User: The target is a DUF3024 domain-containing protein: MKATLLARTRIVLSADRFAELVLWRLPVPMPGSRHCFQYRLAYIVRGECVLRYDNESGKGDHRHWRGKQFQYAFSSPEQLVADFQQDIVRWNDEDRRS

The starting nanobody, numbered sequentially, is: EVQLVESGGGVVQPGGSLRLSCAASGFYIVAAGMSWVRQAPGKGPEWVSSIKSWDGGTLYADSVKGRFTISRDNSKNTLYLQMNSLRPEDTALYYCAKENHMTGELDYSSQGTLVTVSS

Folding the sequences together gives this model.
Amino acid sequence: MKATLLARTRIVLSADRFAELVLWRLPVPMPGSRHCFQYRLAYIVRGECVLRYDNESGKGDHRHWRGKQFQYAFSSPEQLVADFQQDIVRWNDEDRRS
Amino acid sequence: EVQLVESGGGVVQPGGSLRLSCAASGFYIVAAGMSWVRQAPGKGPEWVSSIKSWDGGTLYADSVKGRFTISRDNSKNTLYLQMNSLRPEDTALYYCAKENHMTGELDYSSQGTLVTVSS
Repeated sequence: MKATLLARTRIVLSADRFAELVLWRLPVPMPGSRHCFQYRLAYIVRGECVLRYDNESGKGDHRHWRGKQFQYAFSSPEQLVADFQQDIVRWNDEDRRS
Repeated sequence: EVQLVESGGGVVQPGGSLRLSCAASGFYIVAAGMSWVRQAPGKGPEWVSSIKSWDGGTLYADSVKGRFTISRDNSKNTLYLQMNSLRPEDTALYYCAKENHMTGELDYSSQGTLVTVSS
């Protein structure tokens, strides 16, 4: 069984802001994971990754926000993408206020 | 907030072609089932075509198979309907709609763009 690509896309939000979505469904879970998805979702502002969801290291699901790392409770690829979009909105709102 | 904004409607002669666009914001279309629906004057809504989340599998109503093509551009977060070999019976208000992934029902729709096929 081979990995299935679910998404690999860059979405341009403005001249200096874009989102990158890479998601795979794996035939078996990665080491240390209870689910079969591998992903990297990143929000880049002015050339810097300011927000990221990933599990590439094999050490579980993580969310990176303004340089800090948090554990992430993965449920589904749909919820993952929704959580990522919600964080983009939050980041832009906080950025506008600063 | 989810928004769907369609464009591309107009008046065209029988046998002509039009391409409808539906720009999405507030969600990623790669992760959502999307549909085109039309409503002819004096009739109820008629499902036209759908594209599945993730793998992008397509489905068509029998009345449009071979003439219409649904597609999407995930990088522009935009859904399309290419309509070829148009007939007067294709005249309708066309709108795009997002499927709710939990229920399977269409939960958000655009306002619609009018397509008129007449000589």

All structures and binding outcomes here are computed predictions, not measurements.

Is the binder mutation Y28L tolerated without loss of affinity?

Expert: No, predicted affinity falls sharply. Binder Y28 lies against target I11, L21, V81, F84 and Q85, and hydrogen-bonds to Q85. With leucine, the binder cannot be placed reliably, which suggests that this largely hydrophobic patch needs a broad ring. The starting design remains the current lead.

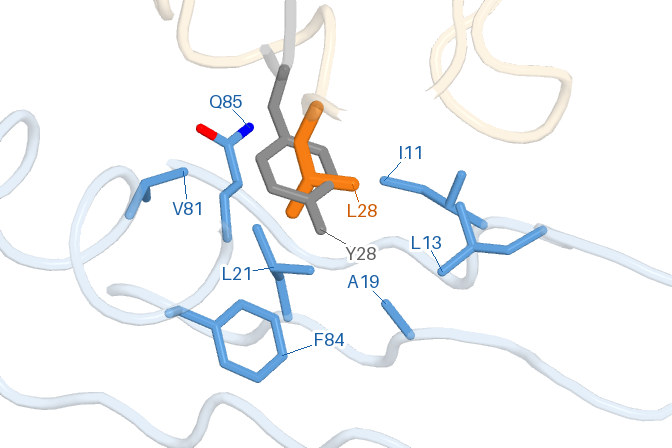
Y28L near target I11, V81, F84 and Q85, with the old side chain gray, the new one orange and target residues blue. In every panel, a dashed line is a polar contact in that particular model; only those that persist from model to model count as bonds in the text.

User: I only have budget for variants that improve binding. Does G26T/W54H qualify?

Expert: It doesn't; predicted binding drops steeply. Binder G26 only grazes target Q85, whereas W54 covers target L6, L23, P77 and E78 and hydrogen-bonds to E78. The variant has no dependable bound structure. The smaller, more polar histidine is a plausible cause, though neither mutation is tested alone.

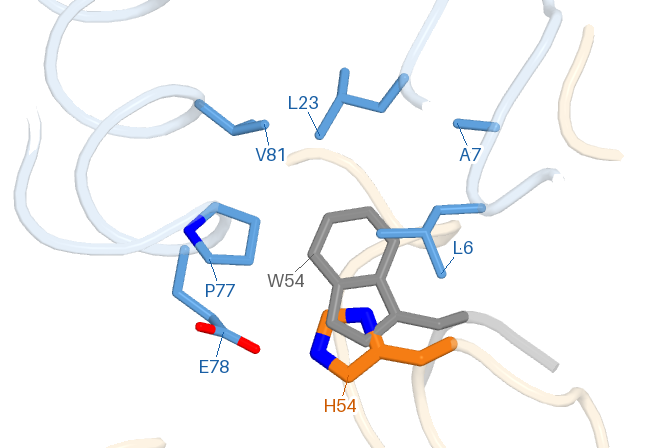
W54H, overlaid on the earlier pose, near target L6, L23, P77 and E78.

User: If W54F goes into the binder, is the complex more or less stable?

Expert: More stable, by prediction. Phenylalanine gives up the hydrogen bond to target E78 but keeps tryptophan's packing partners and adds V81. Binder S53 now hydrogen-bonds to target E78, and binder H101 to target Q79. Binder Y28 reaches target I88, while V30 eases off target A7. The smaller ring may let the interface settle better. W54F is carried forward.

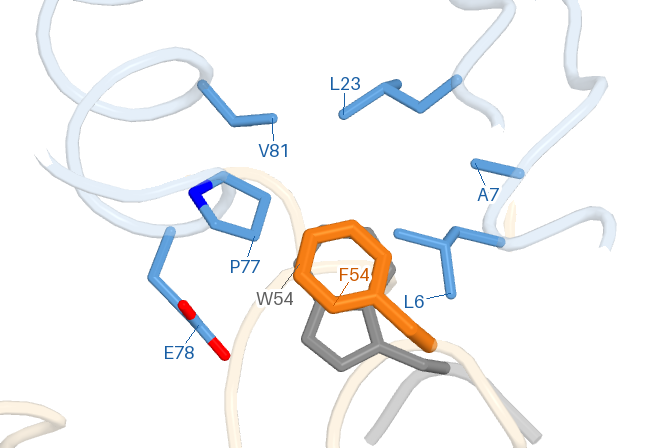
W54F beside target L6, L23, P77, E78 and V81.

User: Relative to the current lead, is Y28F/V30I tighter or looser?

Expert: It is predicted to be tighter. Without its hydroxyl, binder residue 28 loses the hydrogen bond to target Q85, but retains its packing and adds target A19. Binder I30 rests on target A7, which valine only brushes. A wholly nonpolar ring may suit the patch better, although this step cannot separate the mutations. Both are kept.

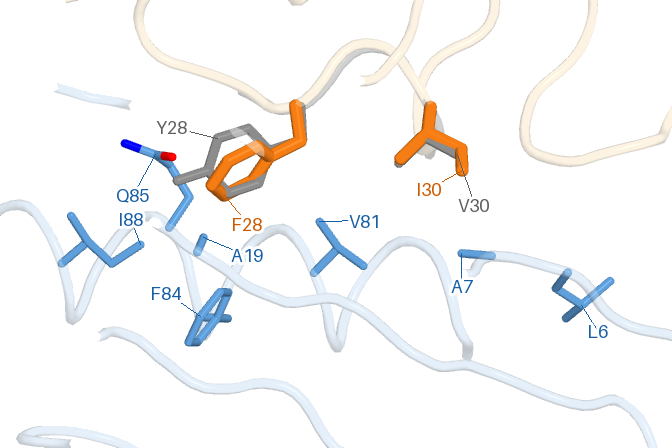
Y28F/V30I among target A7, A19, F84, Q85 and I88.

User: Would you call the A31N variant a stronger or weaker binder?

Expert: Much weaker, as modelled. Binder A31 sits against target V81. Asparagine keeps that contact and adds packing with target E78 and a hydrogen bond to its backbone, while binder F54 gains target V81. However, binder S53 loses its packing against E78, and H101 its hydrogen bond to target Q79. The larger polar group may disturb its neighbours, and alanine stays.

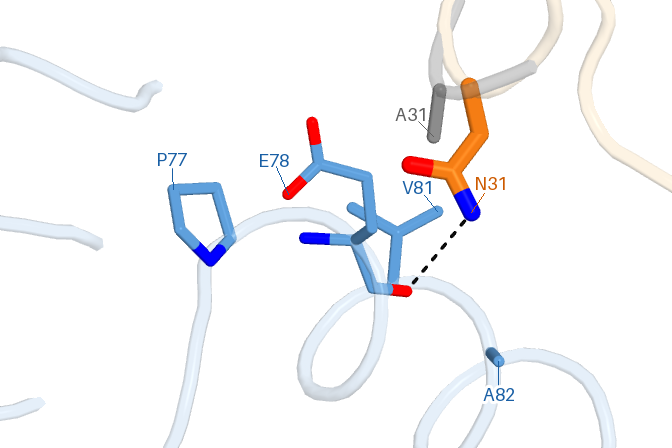
A31N near target E78 and V81.

User: Would ordering I30M/F54M give me a better binder than I have now?

Expert: No, expect a worse one. Binder M30 keeps target A7 and adds L21, but M54 loses target L6 while holding L23, P77 and E78. A flexible chain may cover this surface less well than a flat ring, though either mutation could be responsible.

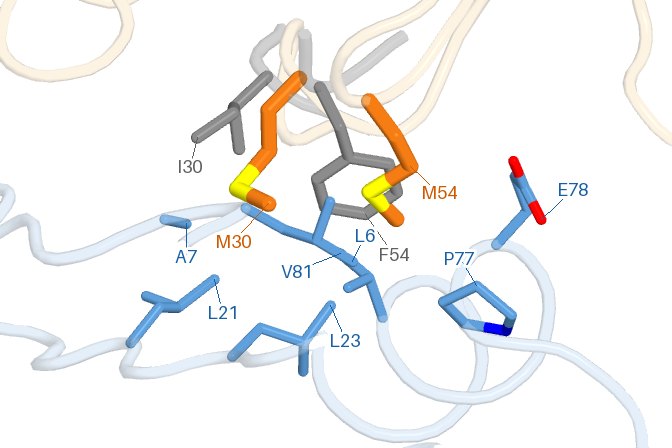
I30M/F54M with target L6, A7, L21, L23 and P77.

User: Is F28Y/D55R tolerated without loss of affinity?

Expert: No, computed affinity declines. Binder Y28 keeps target I11, V81 and Q85 but loses A19, F84 and I88. Binder R55 trades aspartate's contact with target L6 for a hydrogen bond to the L5 backbone, and binder F54 gains target A7 and V81. Poorer seating at position 28 may outweigh those gains, but arginine could also contribute.

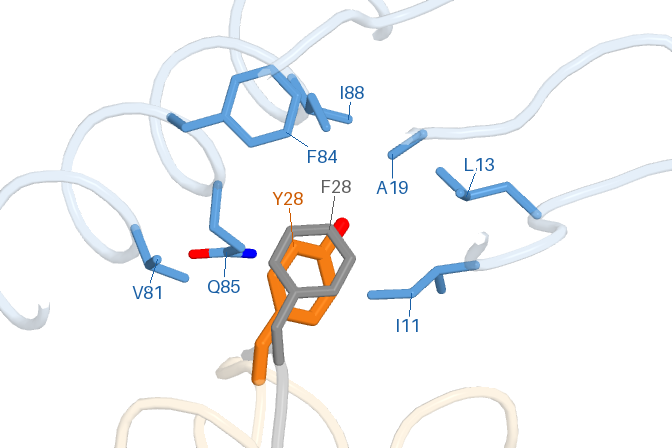
F28Y near target I11, A19, F84 and I88.

User: Does F27M/F28S qualify for my improvements-only budget?

Expert: It doesn't; predicted binding is far lower. Binder F27 only skims target Q85, but F28 nestles among target I11, A19, V81, F84, Q85 and I88. No trustworthy complex emerges for the variant, probably because small, polar serine cannot replace that ring.

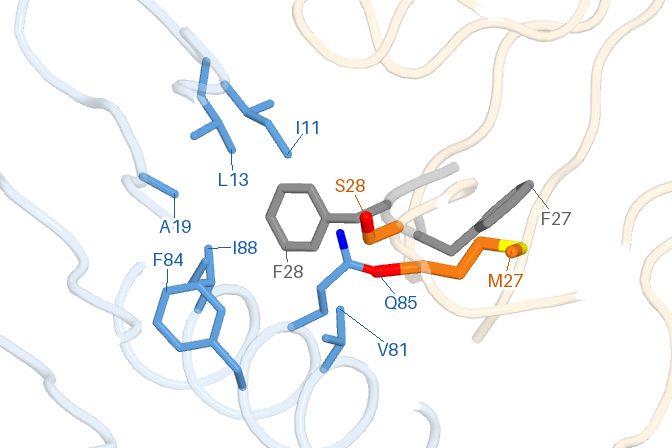
F27M/F28S beside target I11, V81, F84 and Q85.

User: With M102L in the binder, is the complex more or less stable?

Expert: About equally stable in the prediction. Methionine and leucine both make only glancing contact with target Q79, so little seems to depend on this swap. The current lead keeps M102.

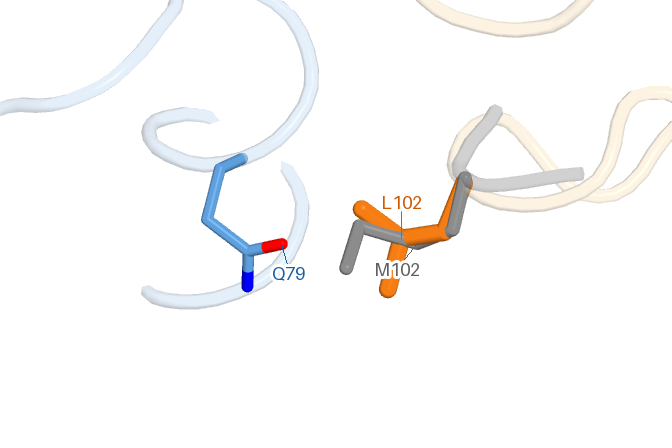
M102L beside target Q79.

User: Is F54I tighter or looser than the current lead?

Expert: Looser, as computed. Both side chains meet target L6, L23, P77 and E78, so the contacts alone don't explain the loss. Branched isoleucine may fit them less closely than a flat ring does. F54 stays.

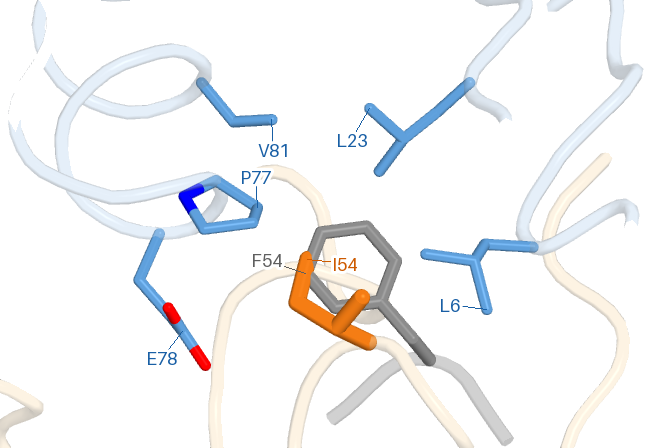
F54I among target L6, L23, P77 and E78.

User: Would F27T/I30V make a stronger or weaker binder?

Expert: Stronger, according to the prediction. Binder residue 27 grazes target Q85 before and after, while residue 30 goes from resting on target A7 to lightly brushing L6, A7 and L21. These contacts don't account for the gain, and neither mutation can be credited alone. Both enter the current lead.

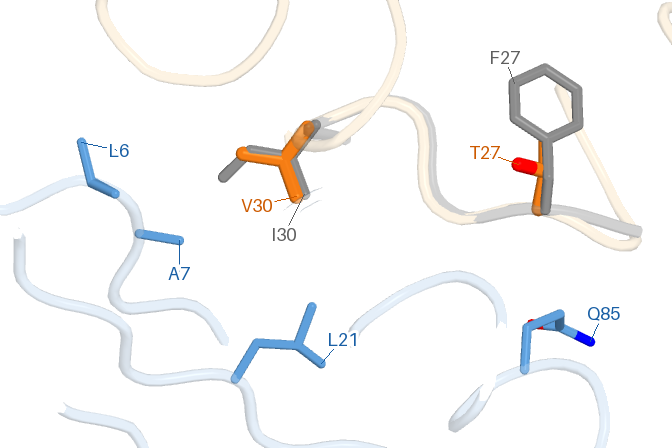
F27T/I30V near target L6, A7, L21 and Q85.

User: Would ordering F28V/S53Y get me a better binder?

Expert: No, a far worse one is predicted. In the current lead, F28 spans target I11, A19, L21, V81, F84, Q85 and I88. Valine packs only with I11, L13, F84 and I88, adding a backbone hydrogen bond to Q85. Binder Y53 still touches target E78 but lacks serine's hydrogen bond, and binder H101 loses its bond to target Q79. New contacts from binder F54 to target V81 and binder N77 to target I11 apparently cannot compensate.

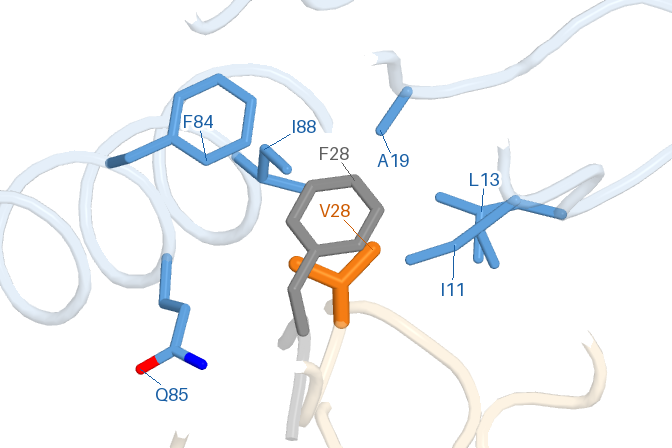
F28V, with the old binder overlaid on the new pose, near target I11, L13, F84 and I88.

User: Can the binder take F28Y/F54W without losing affinity?

Expert: No, modelled affinity drops greatly. Binder Y28 gains a hydrogen bond to target Q85 but loses I88. Binder W54 adds target A7 and exchanges packing against E78 for a hydrogen bond. Meanwhile, binder S53 lets go of E78, and binder D55 loses the salt bridge it makes with target R25 in the current lead. The bulkier rings may displace more useful interactions.

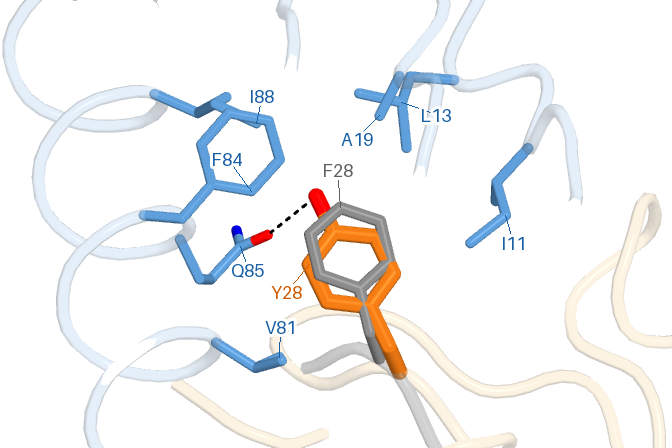
F28Y among target I11, V81, Q85 and I88.

User: If I pay only for improved binding, does T27S/F54I qualify?

Expert: It doesn't; expected binding falls a long way. Binder residue 27 still skims target Q85, and I54 keeps phenylalanine's partners. Elsewhere, binder F28 loses target L21, and the D55 salt bridge to target R25 breaks. Isoleucine is the likelier cause, given its result alone, but serine may add to the loss.

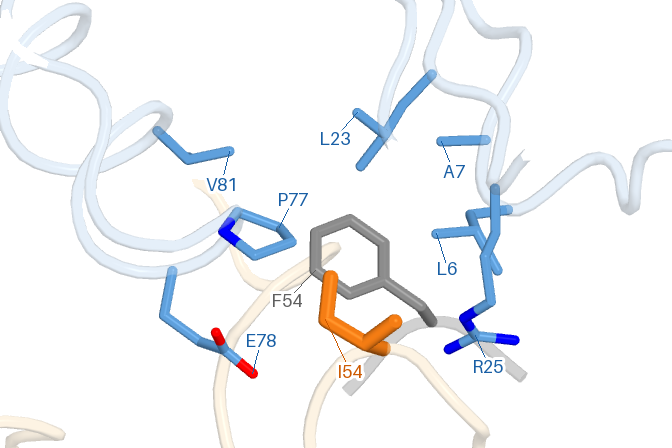
F54I near target L6, L23, R25 and E78.

User: Would G26N leave the complex more or less stable?

Expert: Predicted stability is about the same. Glycine and asparagine both sit at the edge of the interface, scarcely reaching target Q85, so the added amide seems to offer little. G26 stays.

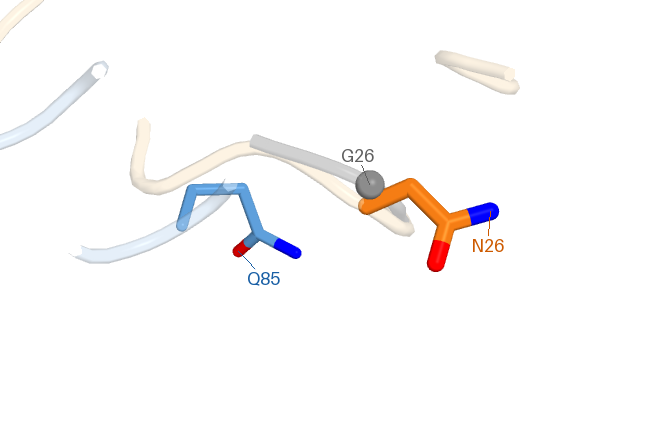
G26N beside target Q85.

User: Compared with the current lead, does V30W/A31H bind more tightly or more loosely?

Expert: Far more loosely, by prediction. Binder V30 lightly touches target L6, A7 and L21, and binder A31 abuts target V81. With both enlarged, no reliable binding arrangement is found. Crowding is a reasonable guess, and neither mutation is kept.

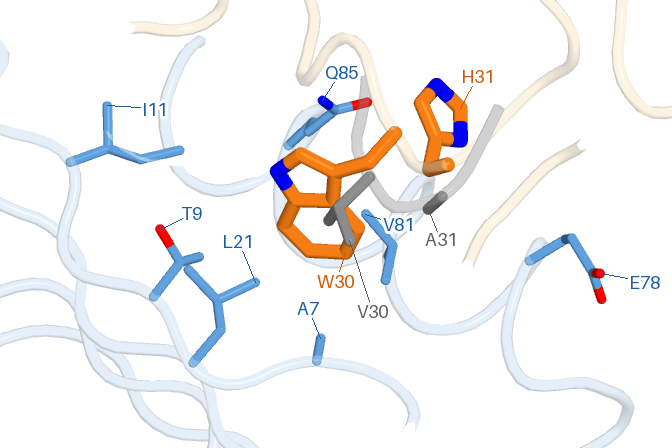
V30W/A31H near target A7, L21, E78 and V81.

User: Which design ranks highest, and what does this target want from a binder?

Expert: The best carries F27T/Y28F/W54F, with position 30 back at valine, and is predicted to bind far better than the start: EVQLVESGGGVVQPGGSLRLSCAASGTFIVAAGMSWVRQAPGKGPEWVSSIKSFDGGTLYADSVKGRFTISRDNSKNTLYLQMNSLRPEDTALYYCAKENHMTGELDYSSQGTLVTVSS

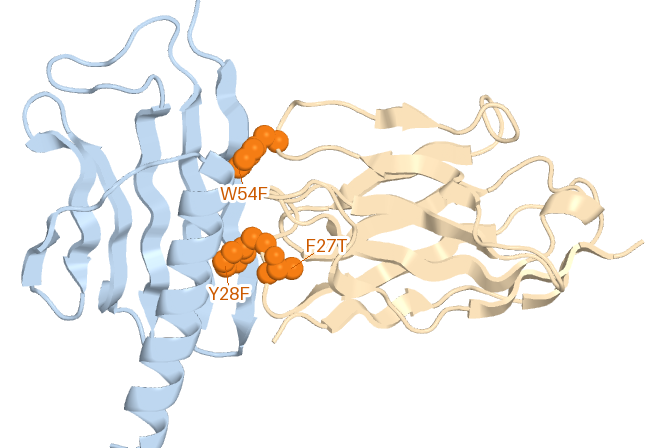
The whole final complex, with the target pale blue, the binder pale orange and the F27T/Y28F/W54F side chains as orange spheres.

The predictions favor phenylalanine at binder positions 28 and 54, each bridging target strand and helix residues. F28 fills the patch formed by target I11, A19, L21, V81, F84, Q85 and I88, while F54 covers target L6, L23, P77 and E78. Variants with smaller or nonaromatic residues at either position rank lower, as do those with Y28 or W54, even when these make hydrogen bonds.

Around the rings, the favored design keeps a small A31 against target V81. Binder S53 and H101 hydrogen-bond to target E78 and Q79 respectively, and binder D55 pairs with target R25, although no step isolates these polar residues. Peripheral binder positions tolerate G26N and M102L without predicted gain. The predictions argue against adding bulk at position 31, or buying a new hydrogen bond at the expense of ring packing and the polar contacts already in place.